# Shaping a minibinder against a Pseudonocardiaceae immunity protein

The surface in question was an exposed β-strand and a short neighbouring helix on immunity protein 35 of a polymorphic toxin system from Pseudonocardiaceae. An 84-residue minibinder covered both. All structures and shifts in binding described here came from computation, not experiment.

The target, possibly one domain of the full protein: MTDEEREWVAEEAPRMFAVVERDPEFQVAAWGLAFEDSAQVVSEDGTVRMNLQGPESCLHLFRGSELMWLDDVPHVPAACLPDHQVRPG

The starting binder: SNYRVIIAKPETTLEELKKIAGGYDWMLIEVLLPSGETVRIFVIILNPEVRDYDELLRLLEEAIRENKQPEEVIRMVRKLMNVN

The predicted pose of the binder on its target:
Amino acid sequence: MTDEEREWVAEEAPRMFAVVERDPEFQVAAWGLAFEDSAQVVSEDGTVRMNLQGPESCLHLFRGSELMWLDDVPHVPAACLPDHQVRPG
Amino acid sequence: SNYRVIIAKPETTLEELKKIAGGYDWMLIEVLLPSGETVRIFVIILNPEVRDYDELLRLLEEAIRENKQPEEVIRMVRKLMNVN
């Protein structure tokens, strides 16, 4: 796989989001992909799938939830974590 | 009523369903039951200012939790629409 191929795929990728609930507890209700003129959402356990005109449309069903866009959160490699961070036990 | 629900057959395409929506916003909801069967529920949003689908969500969650048969889910959805 070339760097050029990788860059092209990254530029074409749909935006990824989570549908999150905060009450009574913080949890992810569903995962979503936003395309240019549509969106797809899958519930956390995979039992509900939705095809939508846009990402916000899913909030009709998941009332009280909000969208959390994940392309603004960089993936942090393990090498970037502090060295002294050790599992207890 | 604030929305309309259509139970879609497995062979009905999203393009066909979108034509039925006739310019209204819509959601295609596909529920995978524990039996392995899928129920396809197409929602046409007639009044976008009203966002109260709690009864529909509870119905779908109940259907999954209790492993309802597709025919029972369809009857439950139709009953919901007759009340609204």
């Amino acid at each position: 796989m070339t760097d050029e191929e990788r860059e092209w795929v990254a530029e074409e990728a749909p935006r990824m989001f989570a549908v999150v609930e905060r009450d009574p507890e913080f949890q992810v209700a569903a995962w979503g992909l936003a395309f240019e003129d549509s969106a797809q959402v899958v519930s956390e356990d995979g039992t509900v799938r939705m095809n939508l005109q846009g990402p916000e449309s899913c909030l009709h069903l998941f009332r009280g939830s909000e969208l959390m866009w994940l392309d603004d959160v960089p993936h942090v490699p393990a090498a970037c974590l502090p060295d002294h961070q050790v599992r207890p036990g | 009523s604030n929305y309309r629900v259509i139970i879609a057959k497995p062979e009905t395409t999203l393009e066909e369903l979108k034509k039925i929506a006739g310019g209204y916003d819509w959601m295609l909801i596909e529920v995978l039951l524990p039996s392995g069967e899928t129920v396809r529920i197409f929602v046409i949003i007639l009044n976008p200012e009203v966002r109260d689908y709690d009864e529909l969500l509870r119905l779908l969650e109940e259907a999954i939790r209790e492993n309802k048969q597709p025919e029972e889910v369809i009857r439950m959805v139709r009953k919901l629409m007759n009340v609204n």

The binder's second strand paired with the target's, with backbone hydrogen bonds from L28, E30 and L32 to target N51, R49 and T47. Binder M27 and I29 rested on target M50, while other side chains met target H60, L61 and R63 around the helix. Each step changed the running best and was compared with it.

## The strand end and the loop by the helix

Step 1 was V31M/L32P/R51E. Binder V31 had grazed target T47, L32 had paired with and packed on it, and R51 had rested on target H60. The variant underperformed in silico. M31 reached target V48, but P32 lost the backbone bond and E51 only brushed target R63. Proline has no amide hydrogen to donate, which may have weakened the pairing, though no change was isolated.

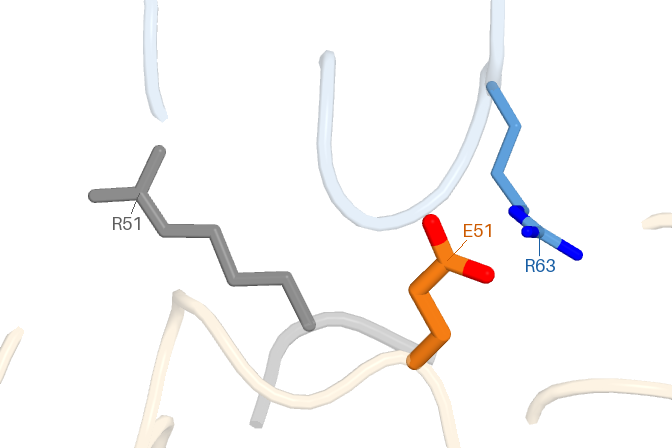
R51E near target R63, with the old binder laid onto the new pose; old side chains are gray, new ones orange and target residues blue. Only one of the repeated predictions is pictured each time, with dashes for its possible hydrogen bonds; the text goes by what most predictions agree on, which may be fewer bonds.

In step 2, D52V replaced a loop aspartate that lightly touched target R63. This was expected to hurt. Valine made no lasting target contact, so a favorable charge near the arginine, or support for the loop's shape, may have been lost.

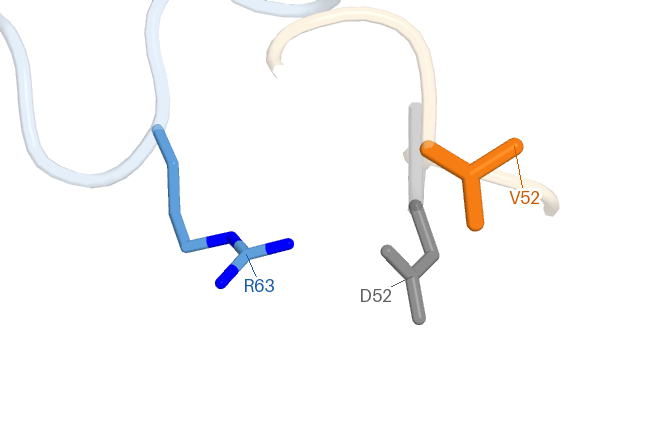
D52V beside target R63.

## The middle of the strand and its surroundings

Step 3 combined L28F/I29T/R51K. Binder L28 had lain on target N51, I29 on M50 and L61, and R51 on H60. It underperformed badly in silico. F28 and K51 kept their partners, but T29 lost target L61, and binder M27 and I45 left target H60. The hold on the helix seemed to have loosened.

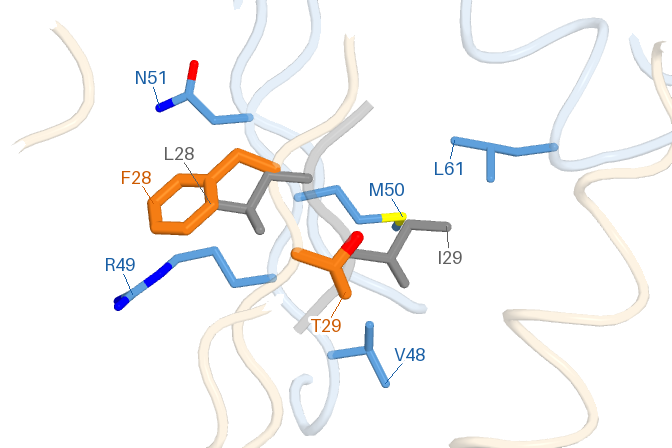
I29T and L28F with target V48, R49, M50, N51 and L61.

Step 4, Y53W, enlarged a binder ring that lay against target H60. Predicted binding was about unchanged. Tryptophan kept that contact and binder L56 met target L61, but the extra ring area apparently added little.

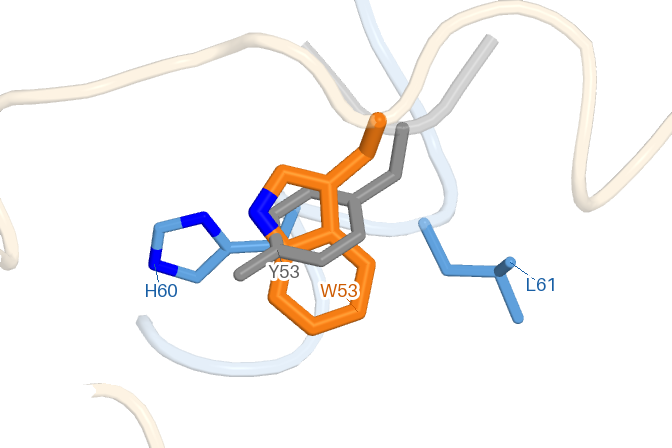
Y53W with target H60 and L61.

Step 5 put I29Y where isoleucine had bridged target M50 and L61. It was expected to hurt severely. No reliable bound arrangement emerged, so there were no contacts to read. A long ring with a polar tip may have been a poor fit for this greasy spot.

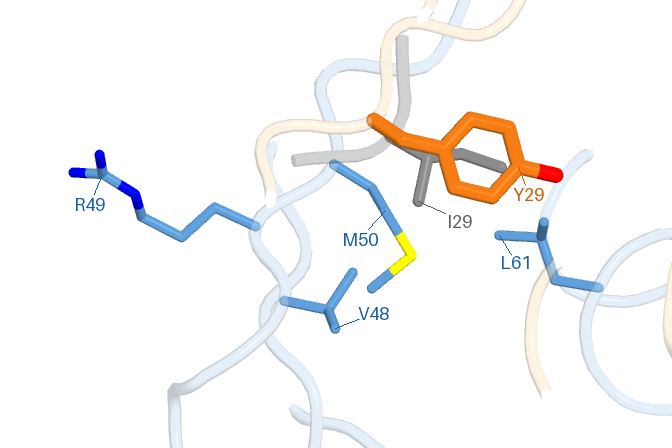
I29Y with target V48, R49, M50 and L61.

Step 6 made D25R/M27Q/I29V. Binder D25 had skimmed target Q53 and S57, M27 had covered M50, L52 and H60, and I29 had touched M50 and L61. The combination underperformed in silico. R25 and Q27 both hydrogen-bonded to target S57, but Q27 gave up M50 and H60, and V29 fell short of L61. The new polar bonds probably could not repay the lost packing.

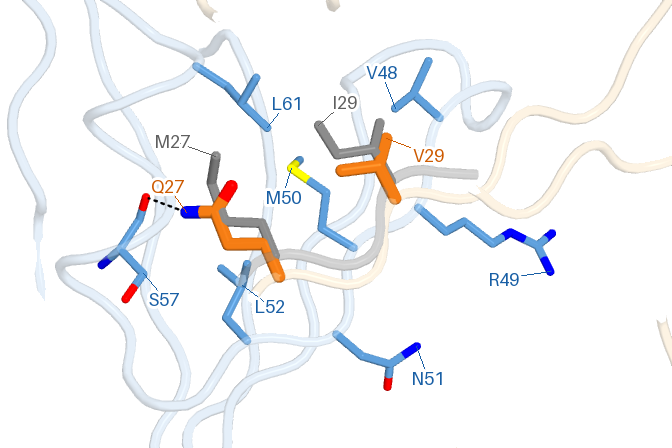
M27Q and I29V among target V48, R49, M50, N51, L52, S57 and L61.

In step 7, I29T alone altered the residue spanning target M50 and L61. The change was expected to hurt. Threonine held only M50, probably being too short and polar for the gap. The setback was smaller than in step 3, so the other changes there likely added to the damage.

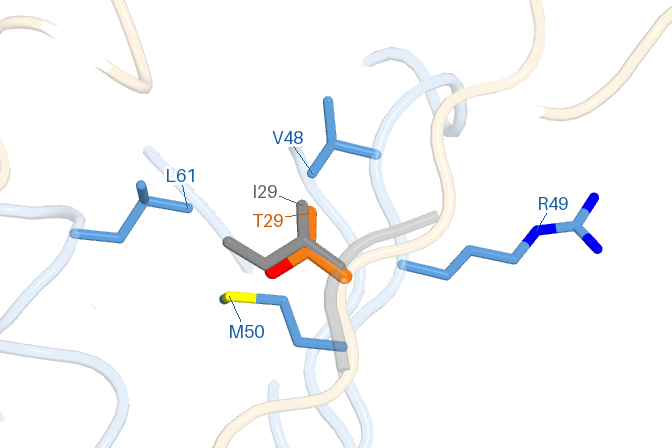
I29T with target V48, R49, M50 and L61.

Step 8 placed I29W against the same target pair, M50 and L61. It underperformed by a wide margin in silico. Tryptophan touched both, although binder I64 lost target T47. With smaller and larger residues both faring poorly, this site appeared to need isoleucine's particular size and shape.

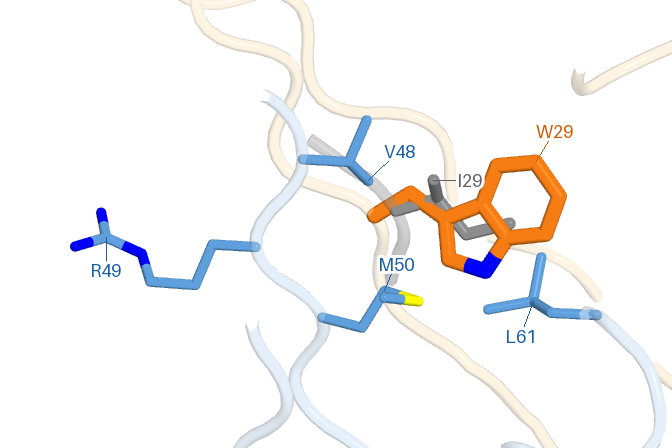
I29W with target V48, R49, M50 and L61.

## The rim of the interface

Step 9 was L28N/E30G/I64M. Binder L28 had packed on target N51, E30 had formed a salt bridge with R49, and I64 had touched T47. In silico, it roughly matched the running best. Both backbone bonds survived, the salt bridge vanished, M64 added target V48, and binder D25 hydrogen-bonded to target Q53. Either the bridge mattered little or the gains offset it.

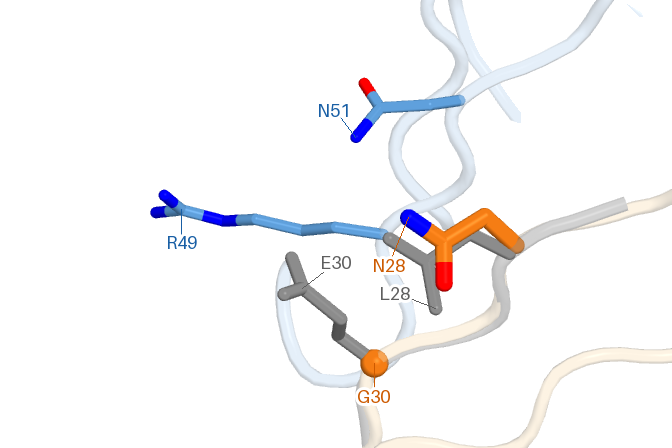
L28N and E30G opposite target R49 and N51.

Step 10, Y24N, removed a loop ring that scarcely reached target Q53. It was expected neither to help nor to hurt. Asparagine had no persistent target contact, suggesting that the position contributed little.

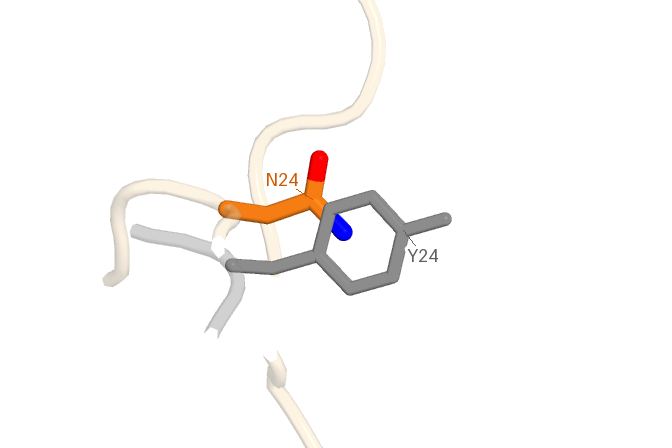
Y24N, with no target residue close enough to be drawn.

Step 11 made R51K by itself, where arginine had leaned on target H60. The computed result stayed level. K51 instead made a backbone hydrogen bond to target R63, so one long, positive side chain seemed about as good as another.

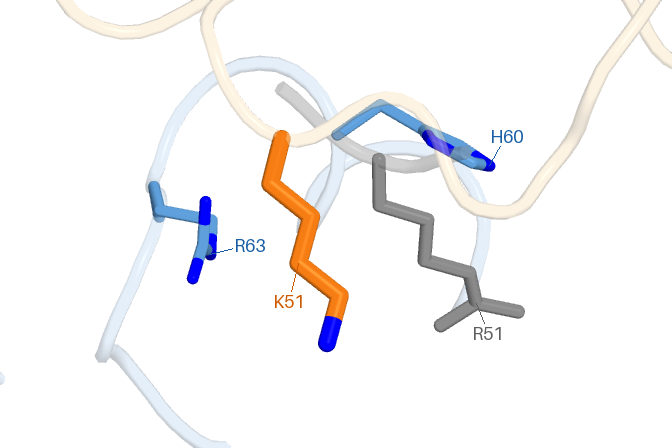
R51K with target H60 and R63.

## Both ends of the paired strand

Step 12 changed three neighbours with W26Y/M27T/L28R. Binder W26 had covered target N51, L52 and Q53, M27 had met M50, L52 and H60, and L28 had lain on N51. The set was expected to hurt greatly. The complex could not be modelled with confidence, which left the cause unresolved, though losing methionine's hydrophobic reach was one candidate.

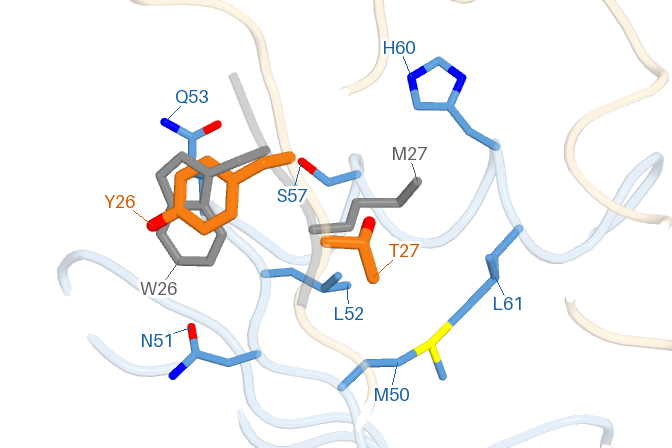
M27T and W26Y with target M50, N51, L52, Q53, S57, H60 and L61.

In step 13, L32I swapped the residue that paired with and packed on target T47. It performed much like the running best in silico. Isoleucine kept both interactions and also touched target R49. Unlike proline, it preserved the backbone bond, which plausibly mattered more than side-chain branching.

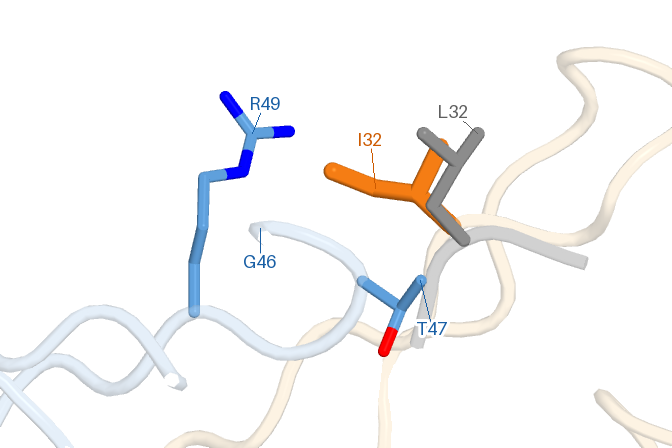
L32I with target G46, T47 and R49.

Step 14 brought V31Q/E37S/R51K. Binder V31 had brushed target T47, E37 had no regular partner, and R51 had rested on target H60. No real shift in binding was predicted. Q31 hydrogen-bonded to the target's T47 backbone, S37 stayed clear, and K51 packed on target H60. Binder I64 lost T47, perhaps cancelling any gain.

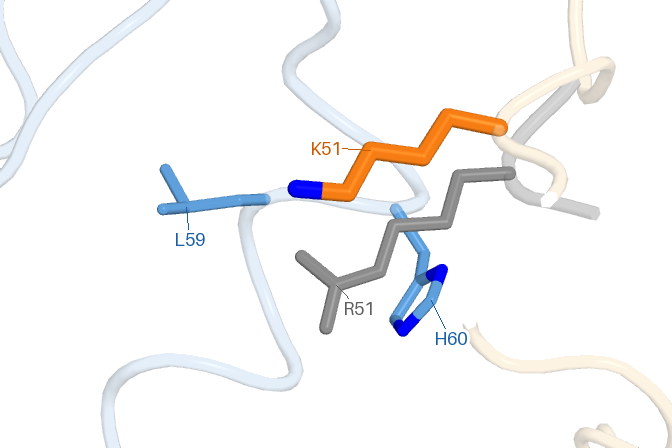
R51K with target L59 and H60.

Step 15 was W26Y alone, replacing a tryptophan that packed on target N51, L52 and Q53 and hydrogen-bonded to Q53. It outperformed the running best in silico and was carried forward. Tyrosine packed on just L52 and Q53, while binder L56 met target L61. The smaller ring may have let the binder seat better, although the contacts did not clearly explain the gain. The trouble in step 12 therefore probably came from M27T, L28R or the combination.

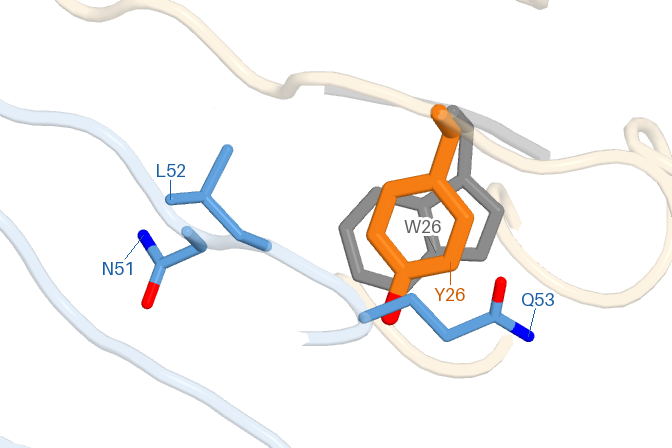
W26Y with target N51, L52 and Q53.

## The face of the target helix

Step 16 added V31H/R51Y/Y53H to the W26Y design. There, binder V31 had barely met target T47, R51 had grazed H60 and R63, and Y53 had packed on H60 and L61. The trio was expected to help, and it became the running best. H31 packed on target V48, and Y51 on L59 and H60. H53 hydrogen-bonded to the target's L59 backbone and packed on H60 and R63. Binder Y3 also gained a hydrogen bond to target H60, while M27 left it and L28 stopped packing on target N51. Surrounding the target histidine with rings that can also hydrogen-bond may have driven the gain, but no single change could be credited.

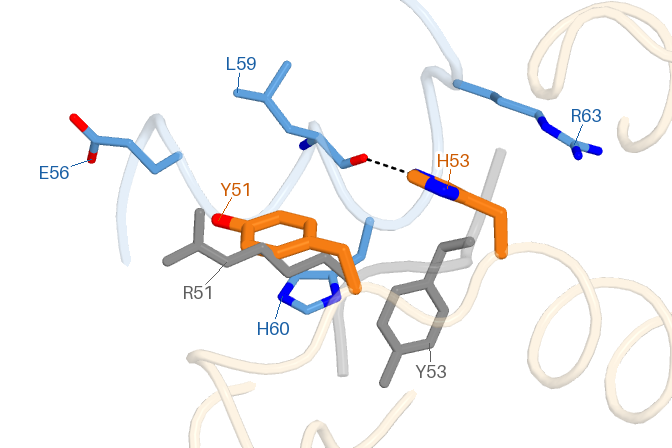
Y53H and R51Y with target E56, L59, H60 and R63, the old binder laid onto the new pose.

## What this target wants from a binder

The overall best design carried W26Y/V31H/R51Y/Y53H. It far outperformed the start in silico, with a confidently modelled interface.

Its sequence: SNYRVIIAKPETTLEELKKIAGGYDYMLIEHLLPSGETVRIFVIILNPEVYDHDELLRLLEEAIRENKQPEEVIRMVRKLMNVN

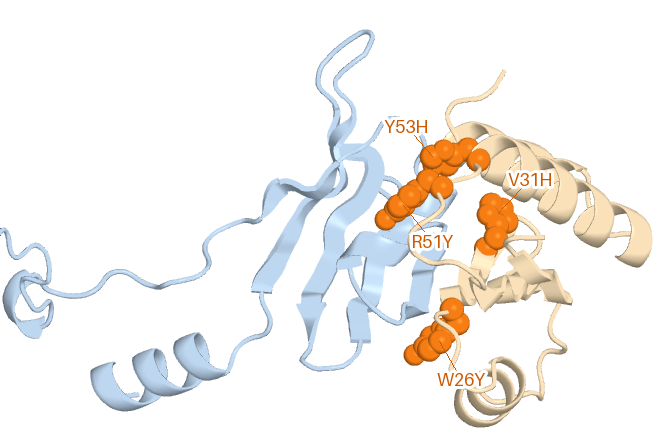
The final complex, with the target pale blue, the binder pale orange and side chains that differ from the start as orange spheres.

The predictions favored a continuous strand pairing, from binder positions 26, 28, 30 and 32 to target Q53, N51, R49 and T47. Beside it, they favored hydrophobic packing on target M50 and L61, with isoleucine at binder position 29 and, less certainly, methionine at 27. Tyrosine was preferred to tryptophan at 26.

Around target H60, the predictions favored binder Y51 and H53, introduced together with H31 against target V48. Near target R63, the best design kept binder D52 and the salt bridge from D54. Binder positions 24 and 37 looked tolerant.

The changes to avoid were large rings or smaller side chains at binder position 29 and valine at 52. Polar replacements for M27 and proline at 32 also looked risky, though they appeared only in combinations.